# Reshaping a minibinder against a cupin barrel protein

The starting design was a 92-residue minibinder set against a Cupin 2 conserved barrel domain-containing protein from Actinomycetes.

Target sequence: MSERCPADPEIVEDLPIPLAVAGHHQPAPFYLTADMFGGLPVQLAGGELSALVGKPVAAPHTHPVDELYLLVSPNKGGARIEVQLDGRRHELVSPAVMRIPAGSEHCFLTLEAEVGSYCFGVLLGDRL

Starting binder: GKVSKKELKEFLDYLRKHGFKVKRTKRGNYRVYPSGKDAEEKGYPLAQIHAPNLTKRAFRNNIRRLKEVREFMEDPEKTMEYLERLEKELDQ

This is the structural model for those sequences.
Amino acid sequence: MSERCPADPEIVEDLPIPLAVAGHHQPAPFYLTADMFGGLPVQLAGGELSALVGKPVAAPHTHPVDELYLLVSPNKGGARIEVQLDGRRHELVSPAVMRIPAGSEHCFLTLEAEVGSYCFGVLLGDRL
Amino acid sequence: GKVSKKELKEFLDYLRKHGFKVKRTKRGNYRVYPSGKDAEEKGYPLAQIHAPNLTKRAFRNNIRRLKEVREFMEDPEKTMEYLERLEKELDQ
């Protein structure tokens, strides 16, 4: 009897994968890693925000690839974050997308968030 | 191209000998953890290797990820040299 393959190669379950990342205070919850689906040029991480009001997830840090912050919430306006980008402060209100250029120092702080809000970091590459 | 089972086994054995703990998941993937006295208490994986049917591209991405976690290596100079060599071979 041959060994059974995973049920469906187009599906990955048991998410998120909590991975240790330099500069982060806790493991980052990854939903896409660069090794999925035979190799991806993209990664995606981000935790639910409502328990993170006033609590930064990371110190200012950089990536060698562009990142997009995608801020979403169940209701329009349901989440608000402050992003530091190269020393400048920006406020985002959901839904919003912000580009973090490769090499730019950044972090964010959740100011308000209803339950079910996320700031996903979409890393446009296979490096962190 | 695909990574052979022999190639993957050699890599995982290398990791186990050089300061990492490698656990197999129910679906046949592998999670790589820091080893040593602190690793079992903190319990956070550094990477997941999506097997079976691992492609060379996905494996190269795993190698690149492990190079980014230098701070968790027992012998960073030796381990980084090994990983850099593998990455070159996979970039071909």

The binder's second helix lay along target Ala34 to Gly39 and the tail, Asp126 to Leu128. Its loops and third strand met the stretch from Val12 to Pro27. All structures and binding effects here were computed, with none measured experimentally.

Each variant was compared with the parent, the best design up to that point. Swaps always refer to the binder.

## p.Glu68Ala and p.Phe72Tyr

With these two swaps in the second helix, computed binding went up. Ala68 still touched target Leu128 but gave up glutamate's hydrogen bond there and its contact with Arg127. Tyr72 reached target Ala20, whereas phenylalanine had no lasting partner. Either could have helped, and both were carried forward.

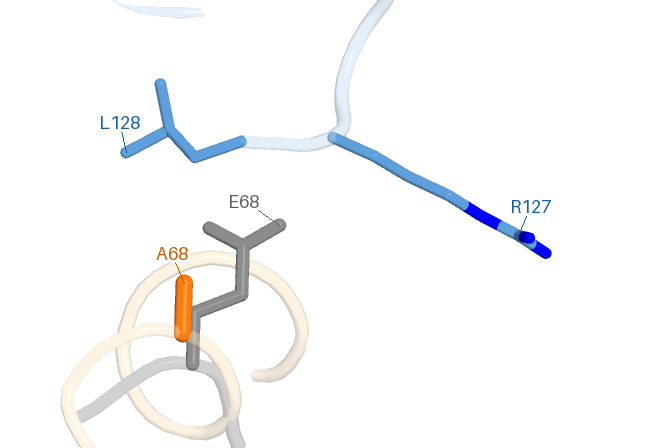
Position 68 in p.Glu68Ala beside target Arg127 and Leu128, with the old side chain gray, the new one orange and target residues blue. Each close-up shows one of several predicted models, with close polar atoms joined by dashes; a bond that most other predictions lack is treated as absent in the text.

## p.His50Phe, p.Lys67Leu and p.Thr79Val

The modelled interface improved with this trio. In its loop, Phe50 traded histidine's hydrogen bonds to target Asp35 for packing against Val12, Ile17, Asp35 and Met36. A nonpolar ring plausibly suited that largely greasy patch. Helix positions 67 and 79 made no steady target contact before or after. All three swaps joined the parent.

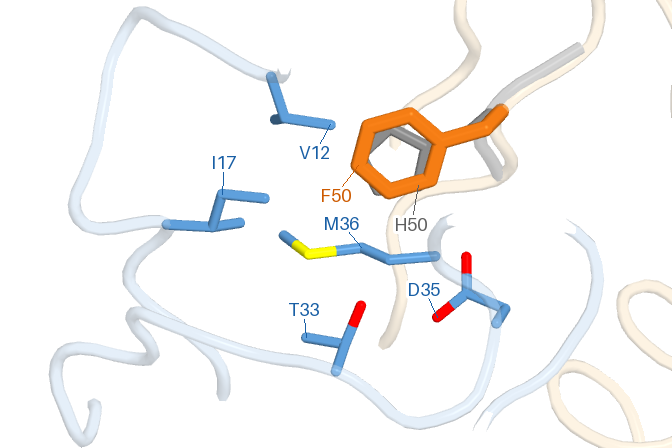
The p.His50Phe swap among target Val12, Ile17, Asp35 and Met36.

## p.Tyr44Leu, p.Pro45Val and p.Arg64Trp

This variant was far less likely to bind, by the model. In the loop, Leu44 lost target Pro27, and Val45 lost Pro18 while keeping its backbone bond to Ala20. On the second helix, Trp64 could not replace arginine's salt bridge to target Asp126, and binder Arg60's bridge also disappeared. Leaving that acid without these partners may have been costly.

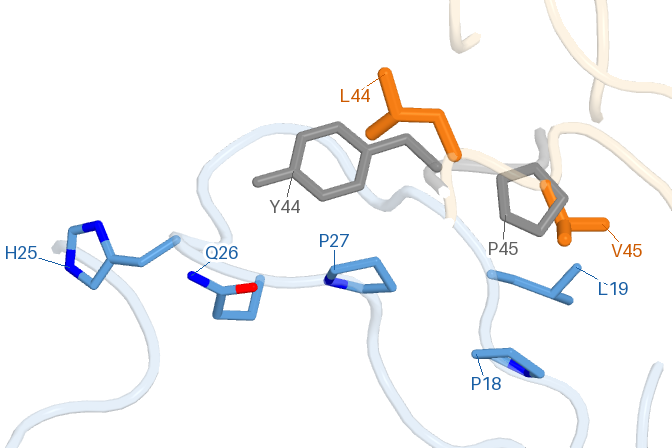
The p.Pro45Val and p.Tyr44Leu swaps near target Pro18, Leu19 and Pro27.

## p.Gly43Trp and p.Ala58Ser

Computed binding fell sharply, and the model could not place the binder reliably. Loop residue Gly43 had grazed target Pro27, while Ala58 in the second helix had nestled against Asp35 and Gly38. A bulky ring might have strained the loop, or a hydroxyl disturbed the close helix fit.

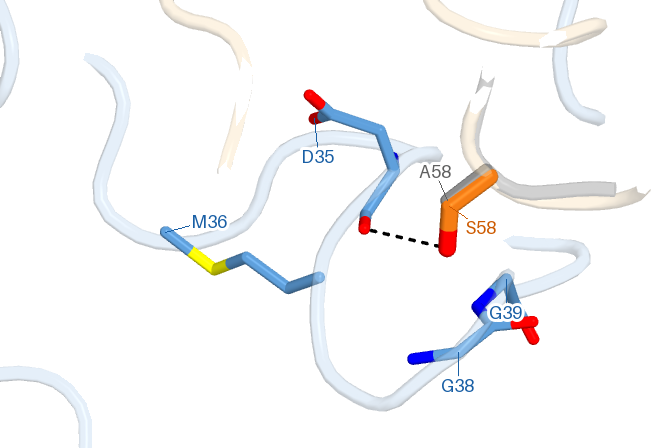
The p.Ala58Ser swap beside target Asp35 and Gly38.

## p.Gly43Asn and p.Val69Glu

Here the modelled interface deteriorated badly. Asn43 found no stable partner, and Glu69 put a charge on the second helix against nonpolar target Val21. Binder Phe50 also slipped off target Ile17. Glycine tolerates backbone angles that other residues resist, which might explain both setbacks involving position 43.

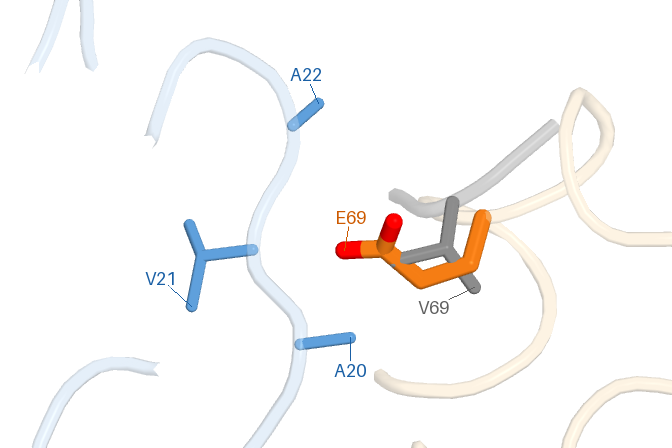
The p.Val69Glu swap near target Ala20, Val21 and Ala22.

## p.Leu46Met, p.Ile49Leu and p.Arg64Tyr

These swaps made binding much less likely, by the model, and left the binder's placement uncertain. Leu46 and Ile49, in the third strand, had only brushed the target. Tyr64 removed the charge that paired with target Asp126, a reasonable suspect, though the strand might also have shifted.

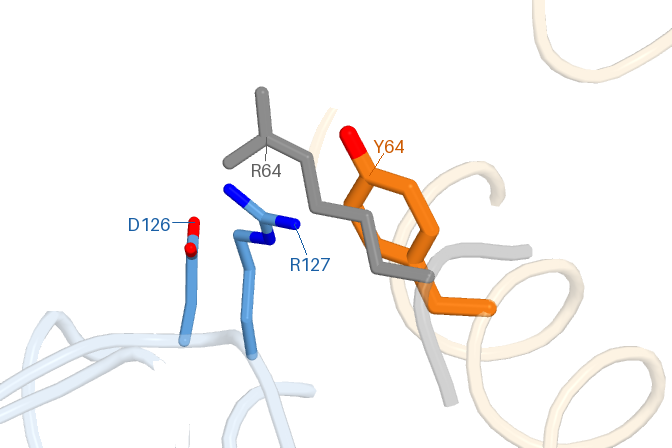
The p.Arg64Tyr swap facing target Asp126 and Arg127.

## p.Arg27Ala, p.Arg31Thr and p.Gln48Met

Computed binding stayed about level, so the parent was retained. Ala27 gave up a loop's salt bridges to target Glu13 and Asp14, but also escaped the like charge of Arg4, perhaps an even trade. In the strands, Thr31 shed faint contacts with target Ile17 and Pro18, while Met48 leaned on Ile17 as glutamine had.

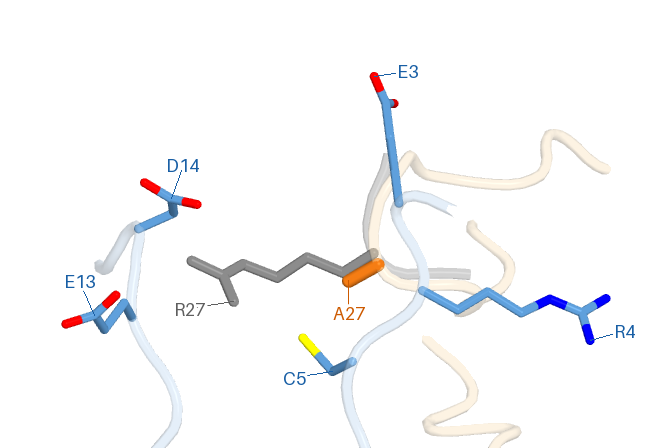
The p.Arg27Ala swap near target Arg4, Glu13 and Asp14.

## p.Ala58Arg and p.Arg65Trp

The model rated this pair far less likely to bind and found no dependable arrangement. Both sat in the second helix. Arginine may have been too large for Ala58's spot against target Asp35 and Gly38. Rigid tryptophan may equally have fitted poorly where Arg65's flexible chain had lain across Leu19 and Phe30.

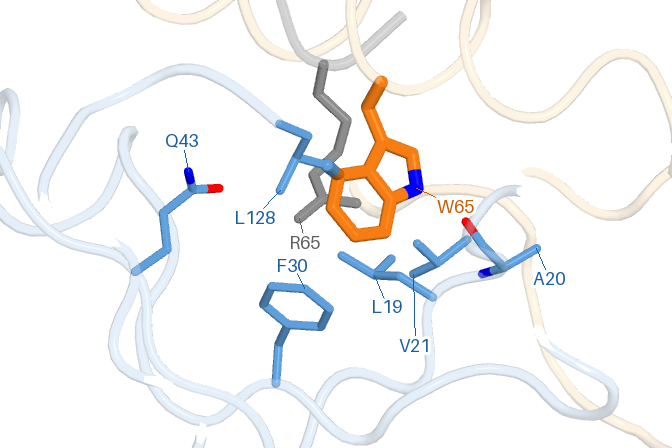
The p.Arg65Trp swap beside target Leu19 and Phe30.

## p.Phe50Leu and p.Arg60Lys

Though chemically conservative, these swaps sent computed binding steeply down. Leu50 kept target Asp35 and Met36 but fell short of Val12 and Ile17. Lys60, on the second helix, lost the salt bridge to target Asp126 despite remaining positive. Reach and shape seemed to matter beyond chemical class.

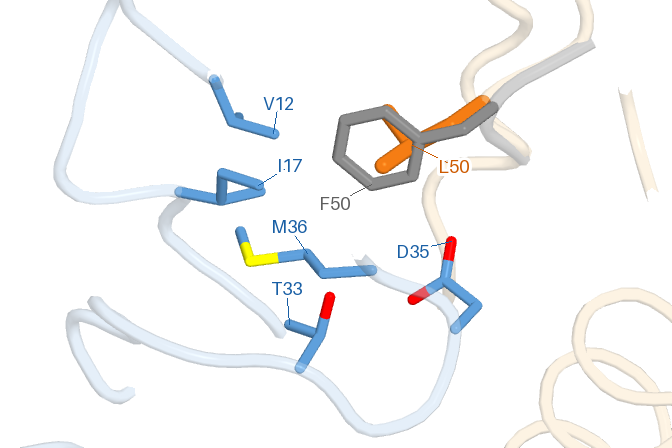
The p.Phe50Leu swap among target Val12, Ile17, Asp35 and Met36.

## p.Arg27Asn and p.Tyr44Asn

The modelled interface held roughly steady, and neither loop swap was kept. Asn27 only skimmed target Asp14, again suggesting that arginine's salt bridges were dispensable. Asn44 still rested against target Pro27, so that contact did not require an aromatic ring.

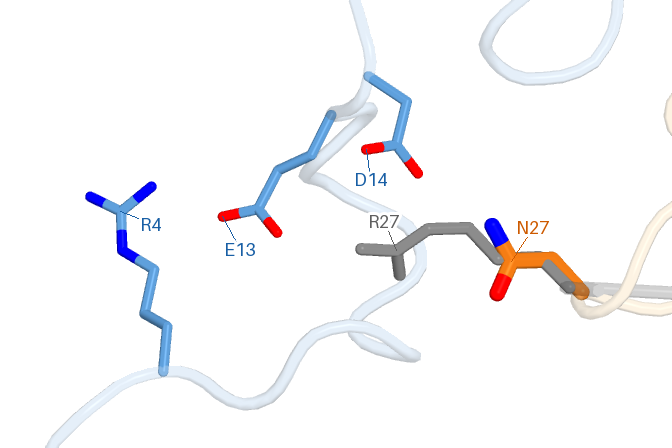
The p.Arg27Asn swap near target Arg4, Glu13 and Asp14.

## p.Phe50Leu and p.Asn61Arg

Computed binding dropped heavily, with no trustworthy placement. Asn61, in the second helix, had hydrogen-bonded to the backbone of target Ala34 and fitted against Asp35 and Asp126. Arginine might have crowded that niche, but Leu50 had already appeared in a large decline and could have been responsible.

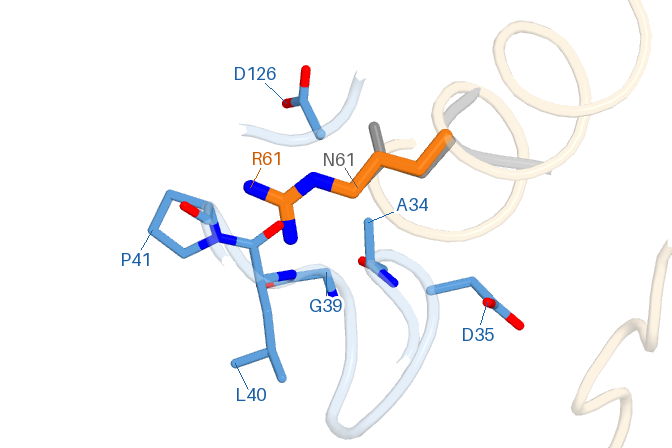
The p.Asn61Arg swap, laid onto the parent's pose, near target Ala34, Asp35 and Asp126.

## p.Gln48Met and p.Tyr72Ile

This variant was less likely to bind, by the model. Met48 preserved the contact with target Ile17, while the shorter Ile72 scarcely reached Ala20. Since Met48 had appeared in a neutral variant, losing tyrosine was the likelier cause.

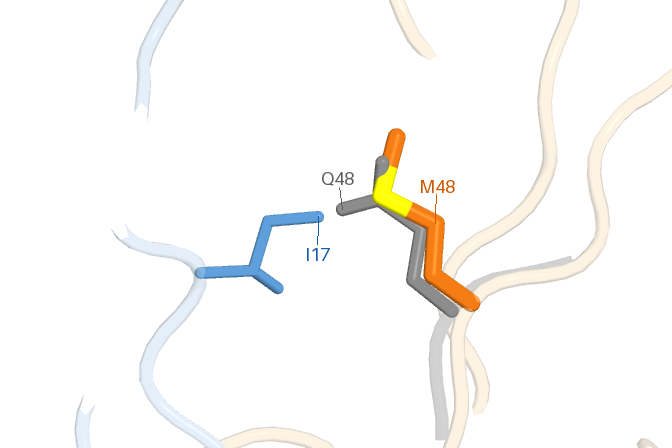
The p.Gln48Met swap against target Ile17.

## p.Arg27Ala, p.Ile49Leu and p.Phe50Ser

Together these lowered computed binding. Ser50 hydrogen-bonded to target Asp35 but abandoned the ring's packing against Val12, Ile17 and Met36. Ala27 again lost its salt bridges, and Leu49 stayed marginal. A polar bond was apparently a poor substitute for covering the nonpolar patch.

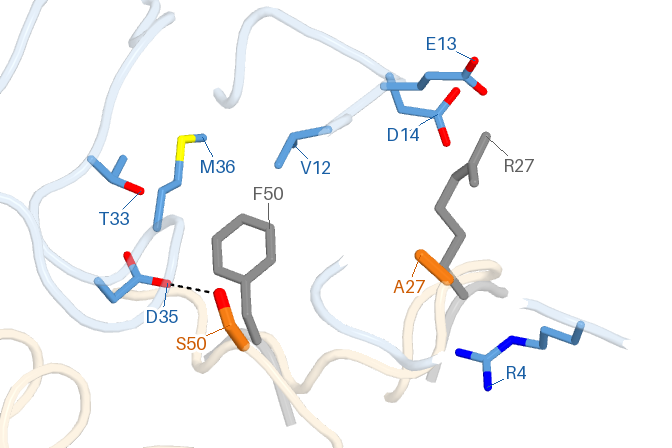
The p.Phe50Ser and p.Arg27Ala swaps near target Val12, Glu13, Asp14, Asp35 and Met36.

## p.Arg65Ala and p.Glu87Thr

Binding became far less likely, by the model, which could not settle on a position for the binder. Alanine removed the long chain that had covered target Leu19 and Phe30. Threonine, in the third helix, removed the charge that had paired with target Arg127. Either loss could have contributed.

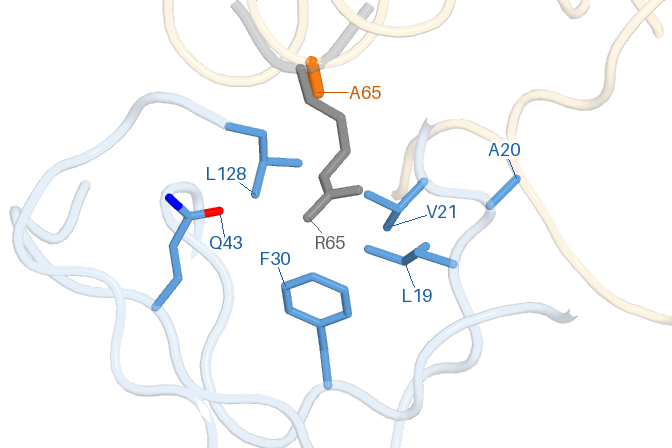
The p.Arg65Ala swap beside target Leu19 and Phe30.

## p.Tyr44Trp and p.Pro45Lys

A steep fall in computed binding followed these loop swaps, and the docking became unreliable. Tyr44 had met target Pro27, and Pro45 had sat against Pro18 and Leu19 with a backbone bond to Ala20. Larger side chains may have pushed the two backbones apart.

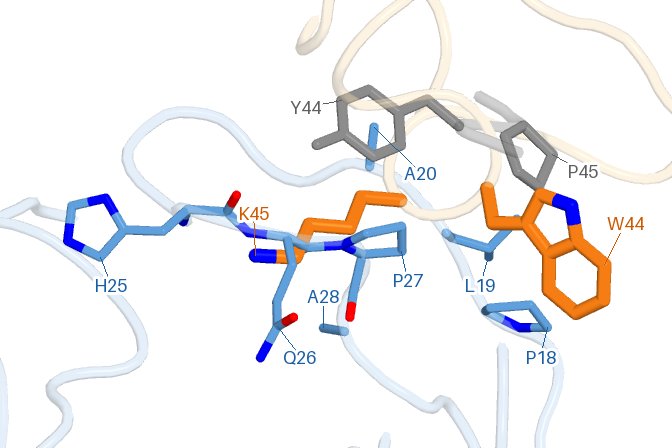
The p.Pro45Lys and p.Tyr44Trp swaps, laid onto the parent's pose, near target Pro18, Leu19 and Pro27.

## p.Lys42Gly and p.Pro45Ala

With this pair in the same loop, the modelled interface improved. Gly42, like lysine, had no steady target contact. Ala45 gave up proline's packing but kept the backbone bond to target Ala20. Meanwhile binder Arg65 gained a hydrogen bond to Ala20's backbone and contact with Leu128, and binder Glu71 bonded to Gly23's backbone. A more flexible loop perhaps let the helix settle. Both swaps were carried forward.

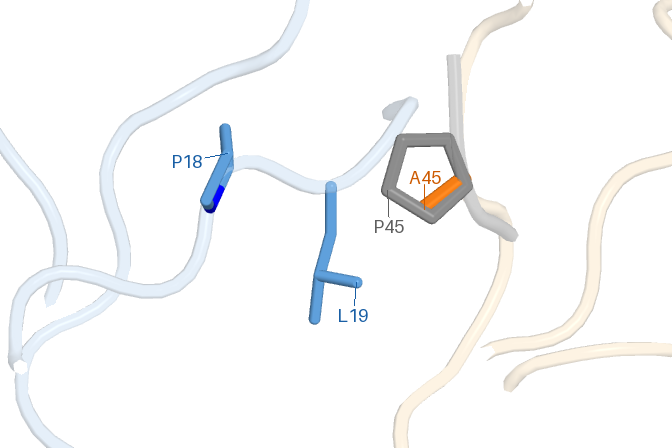
The p.Pro45Ala swap beside target Pro18 and Leu19.

## p.Arg64Thr and p.Glu71Pro

Against the updated parent, computed binding went down. Thr64 still touched target Arg127 but lost the salt bridge to Asp126. Pro71 lost target Ala22 and the hydrogen bond to Gly23. Lacking a backbone amide hydrogen, proline may also have distorted the second helix.

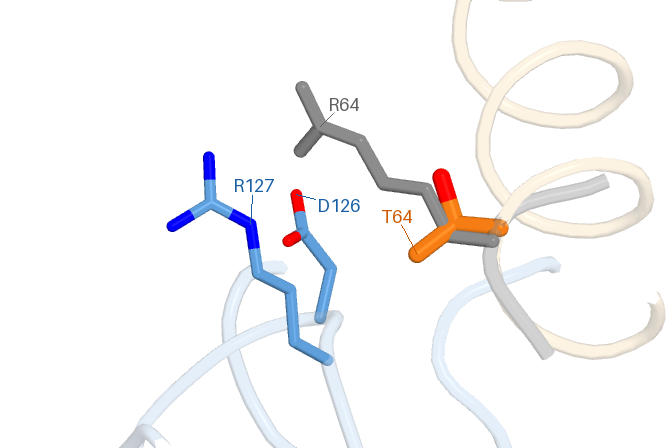
The p.Arg64Thr swap facing target Asp126 and Arg127.

## p.Arg31Ile and p.Arg65Ala

By the model, this combination was less likely to bind. Ile31 lost only glancing contacts, whereas Ala65 let go of target Leu19, Ala20, Phe30 and Leu128. Binder Glu71 and Tyr72 also lost hydrogen bonds, to target Gly23 and Val21, suggesting that Arg65 had helped seat the helix.

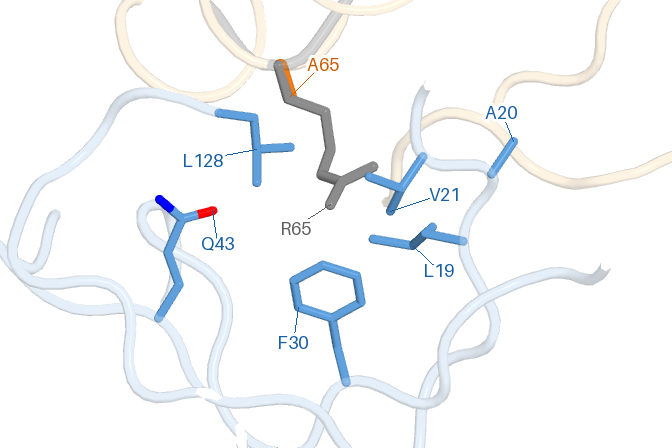
The p.Arg65Ala swap near target Leu19, Ala20, Phe30 and Leu128.

## p.Phe50Ile and p.Arg57Glu

The modelled interface deteriorated with these swaps. Ile50 retained target Asp35 and Met36 and added a backbone hydrogen bond, but missed Val12 and Ile17, as leucine had. Glu57 kept the second helix's contact with target Gly39, although its negative charge may have suited this acidic region poorly.

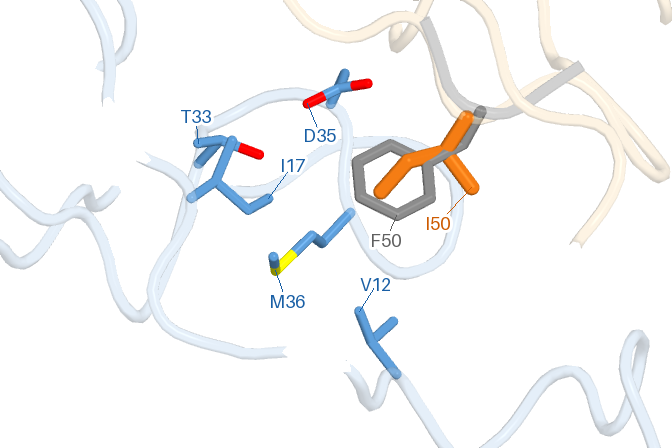
The p.Phe50Ile swap among target Val12, Ile17, Asp35 and Met36.

## What this target wants from a binder

The best design combined p.Lys42Gly, p.Pro45Ala, p.His50Phe, p.Lys67Leu, p.Glu68Ala, p.Phe72Tyr and p.Thr79Val. Its computed binding was far above the starting design's, and its interface was confidently predicted.

Final binder: GKVSKKELKEFLDYLRKHGFKVKRTKRGNYRVYPSGKDAEEGGYALAQIFAPNLTKRAFRNNIRRLLAVREYMEDPEKVMEYLERLEKELDQ

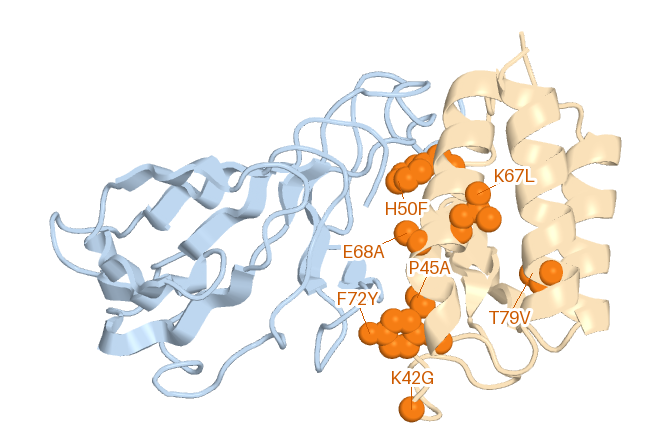
The final complex, with the target pale blue, the binder pale orange and side chains that differ from the start as orange spheres.

Because swaps always came in groups, each position's preference remains an inference. The predictions favored phenylalanine at binder position 50, spanning target Val12, Ile17 and Met36. Along the second helix, they favored arginines at 60 and 64 for target Asp126, and Arg65 across Leu19 and Phe30. They also favored a small Ala58 against target Gly38, and Asn61, Glu71 and Tyr72 for hydrogen bonds to the target's backbone.

In the binder's loop, the model preferred glycines at 42 and 43 with a compact Ala45 bonded to target Ala20. Position 27 looked forgiving. The changes to avoid, by these predictions, were shrinking Phe50, replacing the arginines at 60, 64 or 65, and adding bulk at 43, 45, 58 or 61.